Designing a Nanobody Against a Bacterial YcfA-like Protein

How does a binder grip a surface where acidic and basic side chains lie close together? Covering such groups strips away their water, a cost that new interactions must repay. This site on a bacterial YcfA-like protein poses that problem, mixing glutamates and lysines with exposed backbone, a tyrosine and a leucine. All structures and outcomes here come from computation, and none from experiment.

Target: MDKRLLRLDSRKVIKILEKEGFKLSRKKGSHFQYVGYVKGQKMRVTVIVNQKRFAPKTLKSMIEQSGLSEREWLELMDE

Starting nanobody: EVQLVESGGGVVQPGGSLRLSCVASRITLRYDNPAWYRQTPGNQRDWLATINNYGRKTYADSVKGRFTVSRDNAKNTVYLQMNSLRPEDTALYYCRDYDNEYWGQGTLVTVSS

Structure prediction before any mutation:
């Protein structure tokens, strides 16, 4: 995993998802579910809010849930 | 009920251009992520392009560089500009609204010599 992704906090993760057209669908405590469509497919990403950083496995899971590649996440970070 | 109406299809020579339109009623496309698909007989609908509510445009590799999706929020309309058309682009073209999961009726594009 690219080390730049490991610096993402919850706010930046949500911003990346919003740039790709994801919308907040459900809140349960600190768990916010975002829903969007990537390459014609419905995707759901659960974000734990108010995190200054994520464990690498958690970040990898969110990237996989989004249906986007790590490269696509890096591009959305730079926008 | 929500309706999506595609138009602008027709017969065009290879290398030609067409602009498809999709007019929505009973929803506001400004807040939606409309997308274009196409379908040939006996096949699934293939995703082509999406324009999201942030204005971000994404394309399938098969049409990238030739097709452009756009939106006119004042007219509640999404467009697909198709350039450099090929016989393989012959299909029924559909507009879709992901947020409400509605489909349009389709508009036929035929690319032939």
């Amino acid at each position: 995993m690219d080390k730049r992704l490991l610096r993402l906090d919850s706010r930046k993760v949500i911003k990346i998802l919003e740039k790709e057209g994801f919308k907040l669908s459900r809140k349960k405590g600190s768990h916010f579910q975002y829903v969007g469509y990537v390459k014609g497919q419905k995707m759901r990403v659960t974000v734990i809010v108010n995190q200054k950083r994520f464990a690498p496995k958690t970040l990898k899971s969110m990237i996989e849930q989004s249906g986007l590649s790590e490269r696509e996440w890096l591009e959305l970070m730079d926008e | 009920e929500v309706q999506l109406v595609e138009s602008g299809g027709g017969v065009v020579q290879p290398g030609g251009s067409l602009r498809l339109s999709c007019v929505a009623s009973r929803i506001t496309l400004r807040y939606d992520n409309p997308a274009w698909y196409r379908q040939t007989p006996g096949n699934q609908r293939d995703w082509l392009a999406t324009i999201n509510n942030y204005g971000r445009k994404t394309y399938a590799d098969s049409v990238k560089g030739r097709f452009t999706v756009s939106r006119d929020n004042a007219k509640n309309t999404v467009y697909l500009q198709m350039n450099s058309l090929r016989p393989e682009d012959t299909a029924l073209y559909y507009c879709r609204d992901y947020d409400n999961e509605y489909w349009g009726q389709g508009t036929l594009v035929t690319v032939s010599s």

Residues are numbered sequentially along each chain, without an antibody numbering scheme.

Initially, the binder's CDR1 hydrogen-bonds to target Gly21 and Lys23, CDR2 lies against the helical stretch from Glu18 to Glu20, and CDR3 meets target Tyr37, Lys23 and Lys42. The framework touches the target's Lys39–Gly40 loop. Each mutant alters the working design, the best so far, and is compared with it.

Mutant 1. Changing Tyr98 to Gln in CDR3 is predicted to be beneficial. The tyrosine packs against target Tyr37 and Gly40 and makes a backbone hydrogen bond to that Tyr37. Glutamine keeps only the packing on Tyr37, and the binder's own Tyr37 loses its hydrogen bond to the target's Gly40 backbone. However, binder Arg96 and Glu101 now pack on the target's ring, so a slimmer residue may let its neighbours settle closer. Gln98 joins the working design.

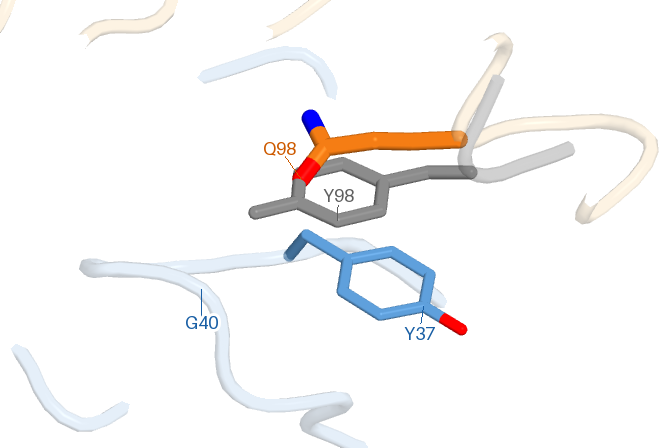
Tyr98 to Gln beside target Tyr37 and Gly40, with the old side chain gray, the new one orange and target residues blue. Dashes in these pictures mark polar contacts in a single prediction; only those that persist from model to model count as bonds in the text.

Mutant 2. With Glu101 to Trp, also in CDR3, the modelled interface deteriorates sharply. Glutamate hydrogen-bonds to target Tyr37, packs against it and forms a salt bridge with Lys42. The tryptophan mutant has no reliable binding pose, so lost charge and added bulk are both possible causes. Glu101 stays.

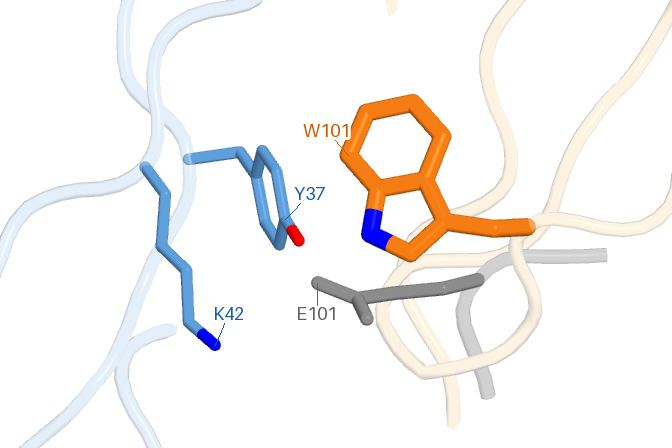
Glu101 to Trp, with target Tyr37 and Lys42.

Mutant 3. In CDR2, Tyr54 to Gly is predicted to be neutral. The ring's packing on target Glu18 and Lys19 disappears, and glycine makes no lasting contact, while binder Tyr37 gains packing on target Gly40. Either the ring contributes little or that gain offsets its loss. The working design keeps Tyr54.

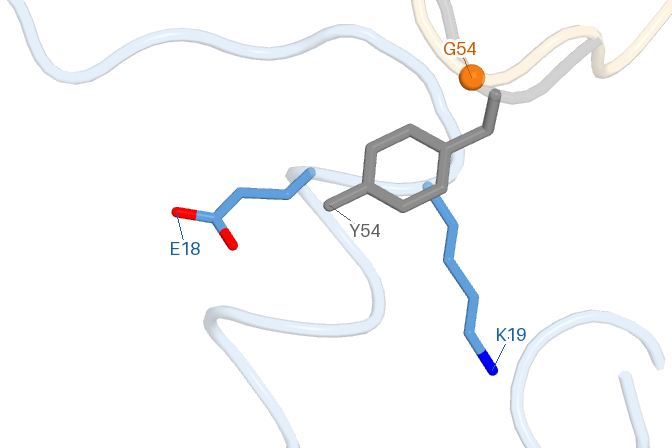
Tyr54 to Gly, with target Glu18 and Lys19.

Mutant 4. Tyr54 to Trp leaves the ranking about level. The larger ring still covers target Glu18 and Lys19, reaches Lys15 and hydrogen-bonds to the Glu18 backbone. Extra contact with these charged residues apparently earns little, and the mutation is not adopted.

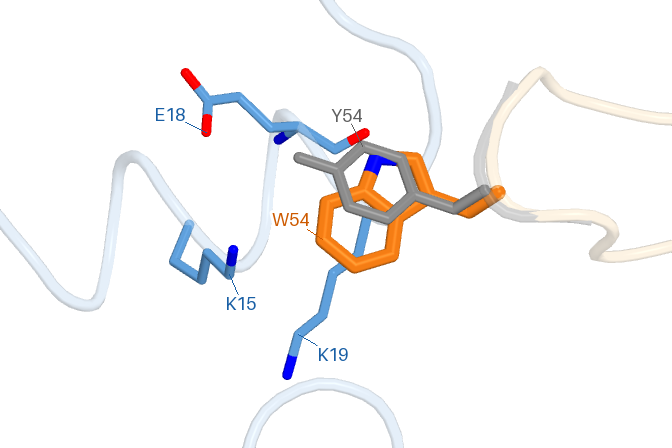
Tyr54 to Trp, with target Lys15, Glu18 and Lys19.

Mutant 5. When Glu101 changes to Leu, the modelled interaction gets weaker. Leucine only grazes target Tyr37 and can replace neither the hydrogen bond nor the salt bridge to Lys42. Binder Arg96 also loses its packing on that tyrosine. Since leucine is close to glutamate in size, the missing carboxylate is the likely cause, and Glu101 is retained.

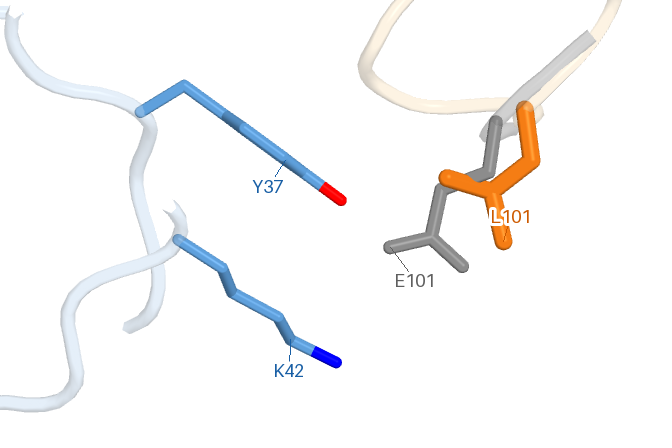
Glu101 to Leu, with target Tyr37 and Lys42.

Mutant 6. Arg56 to Asn, in CDR2, ranks lower. Arginine forms salt bridges with target Glu20 and Glu79 and packs against Leu76. Short, uncharged asparagine merely brushes Glu20, probably lacking both the reach and the charge for this acidic patch. Arg56 stays.

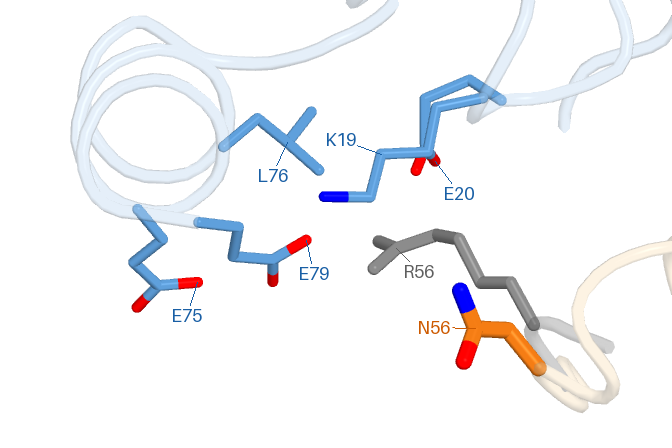
Arg56 to Asn, with target residues including Glu20, Leu76 and Glu79.

Mutant 7. Gln98 to Lys is predicted to be strongly deleterious. Glutamine rests against target Tyr37, whereas the lysine mutant cannot be placed on the target with confidence. Positive charge may be unwelcome near binder Arg96 and the target's lysines, but no contacts are available to confirm this. Gln98 is kept.

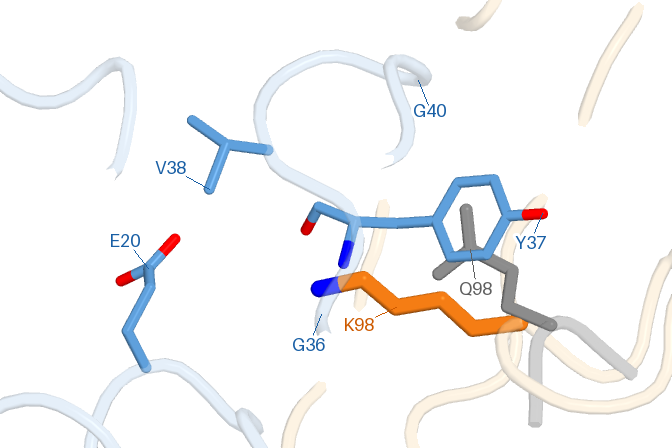
Gln98 to Lys, laid onto the earlier design's pose, with target residues including Tyr37, Val38 and Gly40.

Mutant 8. Mutating Arg56 to Trp makes the modelled interaction weaker. The salt bridges to target Glu20 and Glu79 and the packing on Leu76 all go, and the indole finds no stable contact. Bulk seems no substitute for a flexible, positive side chain, so arginine remains.

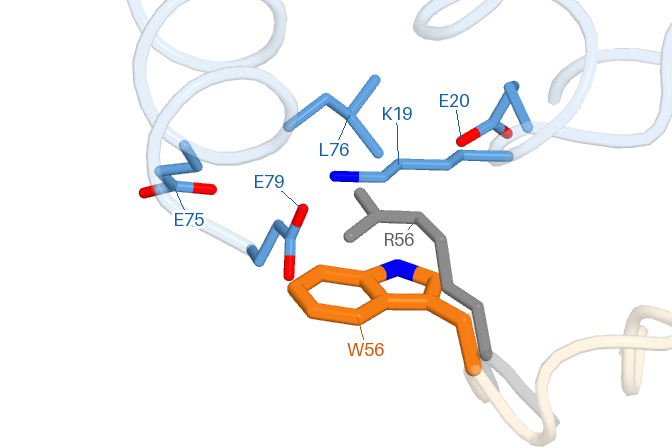
Arg56 to Trp, with target residues including Glu20, Leu76 and Glu79.

Mutant 9. In CDR1, Asp32 to Gly ranks lower. Both residues make only glancing contact with target Lys23, but binder Arg96 and Glu101 stop packing on target Tyr37. The effect may be indirect, with glycine loosening a loop that helps position CDR3. Asp32 is retained.

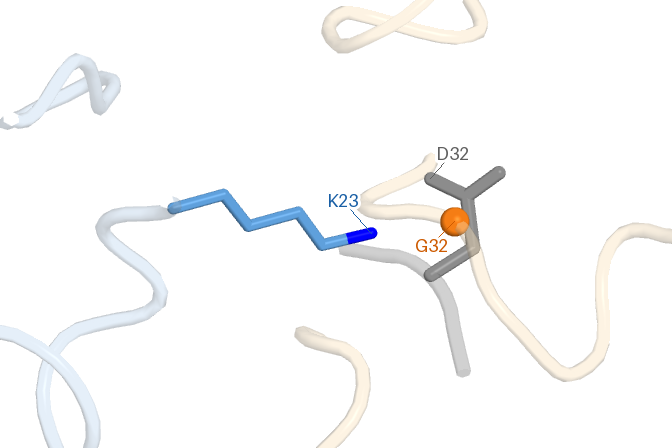
Asp32 to Gly, with target Lys23.

Mutant 10. For Glu101 to Phe, the modelled interface deteriorates severely. Phenylalanine could in principle stack on target Tyr37, but it cannot reproduce glutamate's hydrogen bond to that residue or its salt bridge to Lys42. As with tryptophan, no dependable pose emerges, and the working design is unchanged.

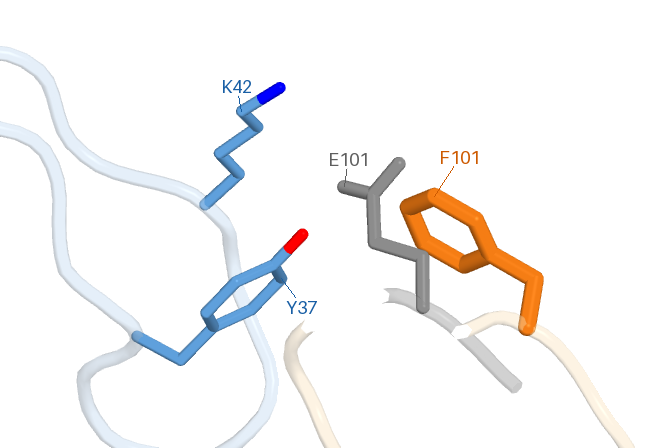
Glu101 to Phe, with target Tyr37 and Lys42.

Mutant 11. With Tyr54 to Arg, the modelled interaction gets stronger. Arginine gives up the packing on target Lys19, keeps that on Glu18 and adds a salt bridge to Glu18. Elsewhere, binder Tyr37 regains its hydrogen bond to the target's Gly40 backbone, while Glu101 loses its packing on target Tyr37. Given that glycine and tryptophan are predicted to be neutral here, complementary charge probably matters more than size. Arg54 enters the working design.

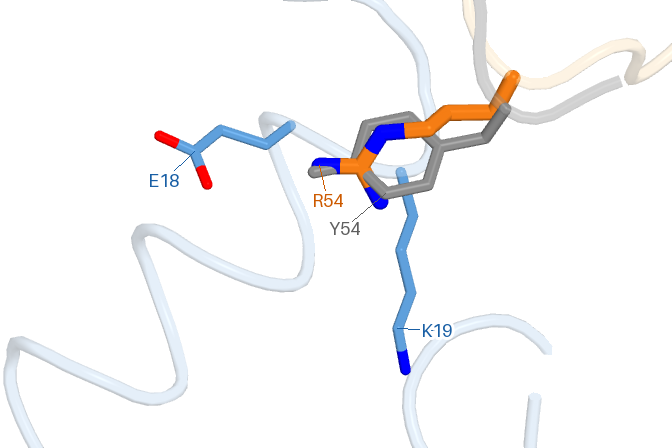
Tyr54 to Arg, with target Glu18 and Lys19.

Mutant 12. Arg56 to Pro ranks far lower. In the current working design, arginine pairs with target Glu20 and packs on Leu76, while proline holds no consistent contact. Proline also restricts the backbone and lacks an amide hydrogen, which may explain a larger penalty than with asparagine or tryptophan. Arg56 stays.

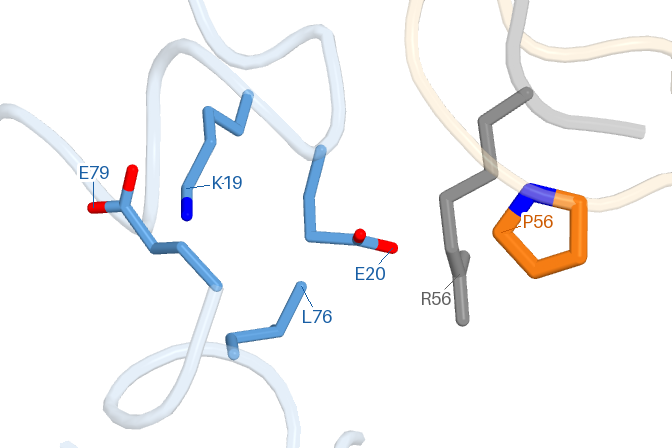
Arg56 to Pro, with target Lys19, Glu20, Leu76 and Glu79.

Mutant 13. Asp32 to Gln is predicted to make little difference. The aspartate by now forms a salt bridge with target Lys23, and glutamine replaces it with a hydrogen bond. A neutral partner that reaches the lysine appears sufficient, but with no clear gain, Asp32 remains.

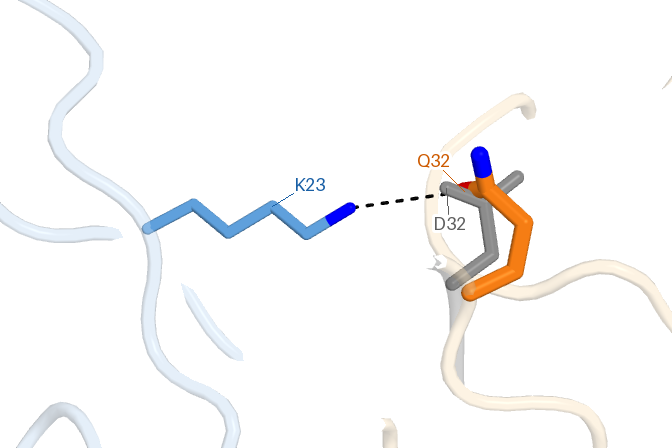
Asp32 to Gln, with target Lys23.

Mutant 14. On changing Asn52 to Thr in CDR2, the modelled interface improves. A hydrogen bond to the target's Lys19 backbone gives way to packing on Glu20 and Gly21. Binder Arg56 gains packing on target Glu20 and Glu101 recovers it on target Tyr37, although binder Tyr37 loses its bond to Gly40. The compact, branched threonine may fit more snugly where the target's helix ends. Thr52 is carried forward.

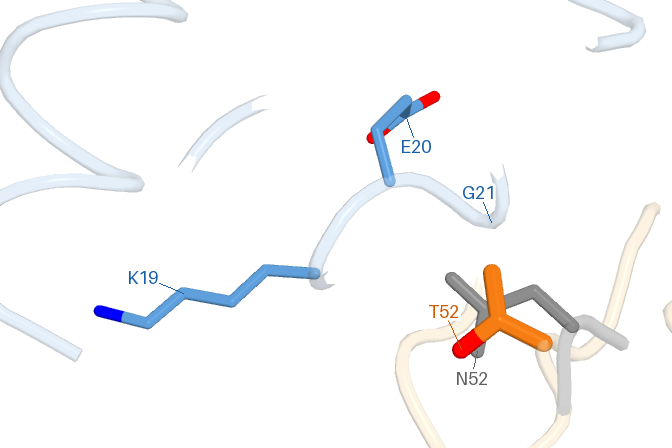
Asn52 to Thr, with target Lys19, Glu20 and Gly21.

Mutant 15. Glu101 to Val is predicted to be highly deleterious. Valine keeps none of glutamate's contacts with target Tyr37 and Lys42, and binder Arg96 slips off that tyrosine too. Small and large hydrophobic residues alike rank lower here, which points to a need for the carboxylate. Glu101 is kept.

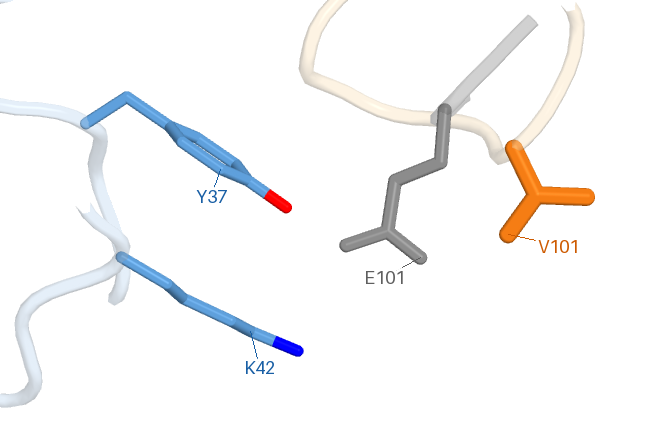
Glu101 to Val, with target Tyr37 and Lys42.

Mutant 16. The modelled interaction gets weaker with Asp32 to Ser. The salt bridge to target Lys23 dwindles to a faint touch. Serine is polar, but probably too short to make the hydrogen bond that glutamine manages. Aspartate stays.

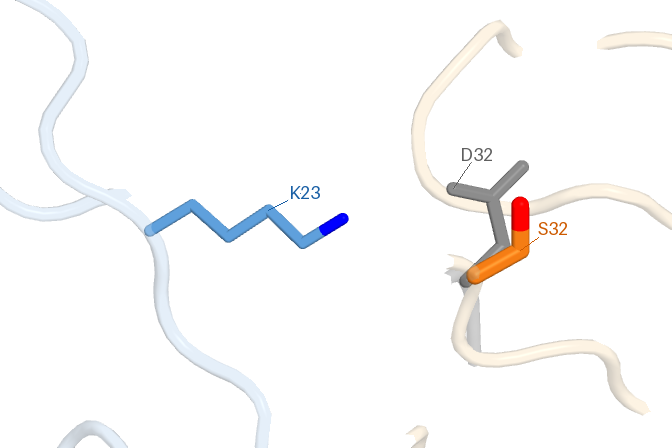
Asp32 to Ser, with target Lys23.

Mutant 17. Asn53 to Asp, in CDR2, is predicted to be neutral. Either side chain only skims target Glu18, so the new charge is probably too peripheral to matter. The working design keeps Asn53.

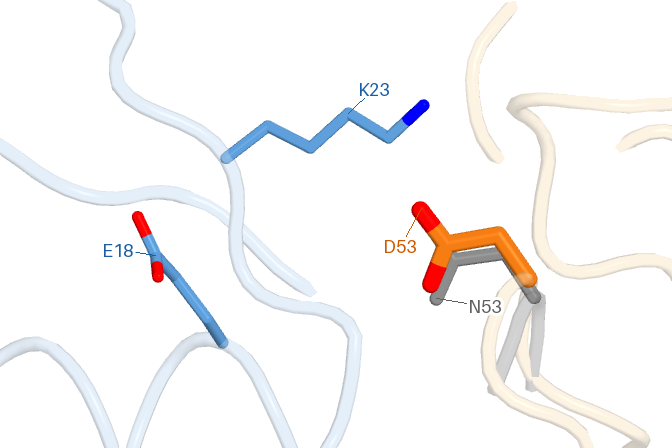
Asn53 to Asp, with target Glu18 and Lys23.

Mutant 18. Asp32 to Tyr ranks much lower. Tyrosine makes scant contact with target Lys23 in place of the salt bridge, and binder Glu101 loses its packing on target Tyr37. The ring may crowd the neighbouring loops as well as removing the charge. The mutation is discarded.

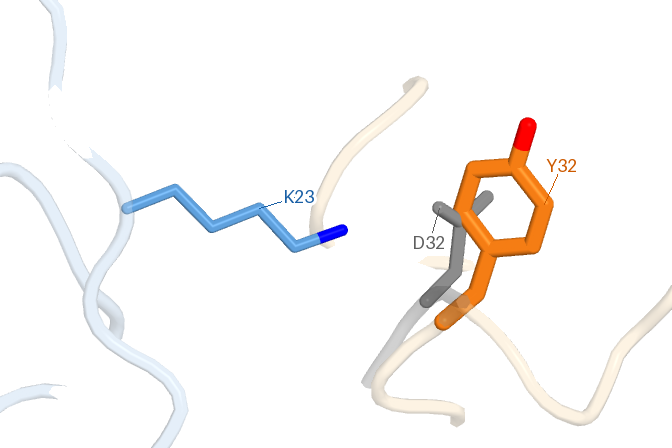
Asp32 to Tyr, with target Lys23.

The best design overall is mutant 14, which combines Tyr98 to Gln, Tyr54 to Arg and Asn52 to Thr. It ranks far higher than the starting nanobody, and its interface is predicted with confidence.

Final nanobody: EVQLVESGGGVVQPGGSLRLSCVASRITLRYDNPAWYRQTPGNQRDWLATITNRGRKTYADSVKGRFTVSRDNAKNTVYLQMNSLRPEDTALYYCRDQDNEYWGQGTLVTVSS

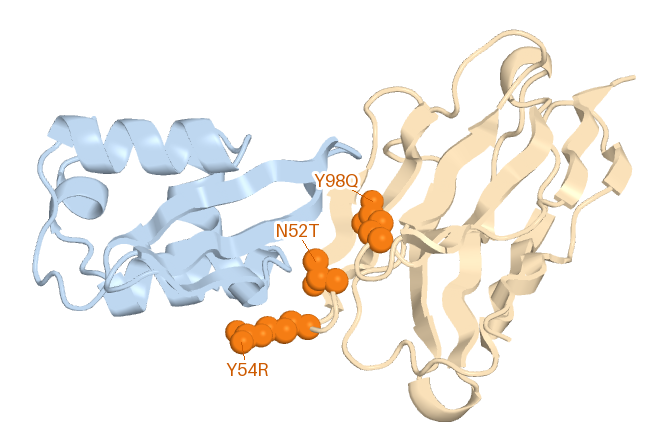
The final complex, with the target pale blue, the binder pale orange and side chains that differ from the start as orange spheres.

For this target, the predictions favor matching local charges. In CDR2, they favor Arg54 opposite target Glu18, Arg56 reaching Glu20, Glu79 and Leu76, and a compact Thr52 against Glu20 and Gly21. In CDR3, they favor Glu101 bridging target Tyr37 and Lys42, with uncharged Gln98 packing on that tyrosine alongside binder Arg96. Binder position 32 suits a side chain that can bond to target Lys23, either aspartate or glutamine. Binder Tyr31, Asn33, Trp47 and Asp99 also contact the target in the final model, though their importance is untested.

The predictions disfavor hydrophobic residues at binder position 101, lysine at 98, glycine, serine or tyrosine at 32, and loss of the arginine at 56, especially to proline. Extra aromatic surface brings no predicted gain at any position where it is tried.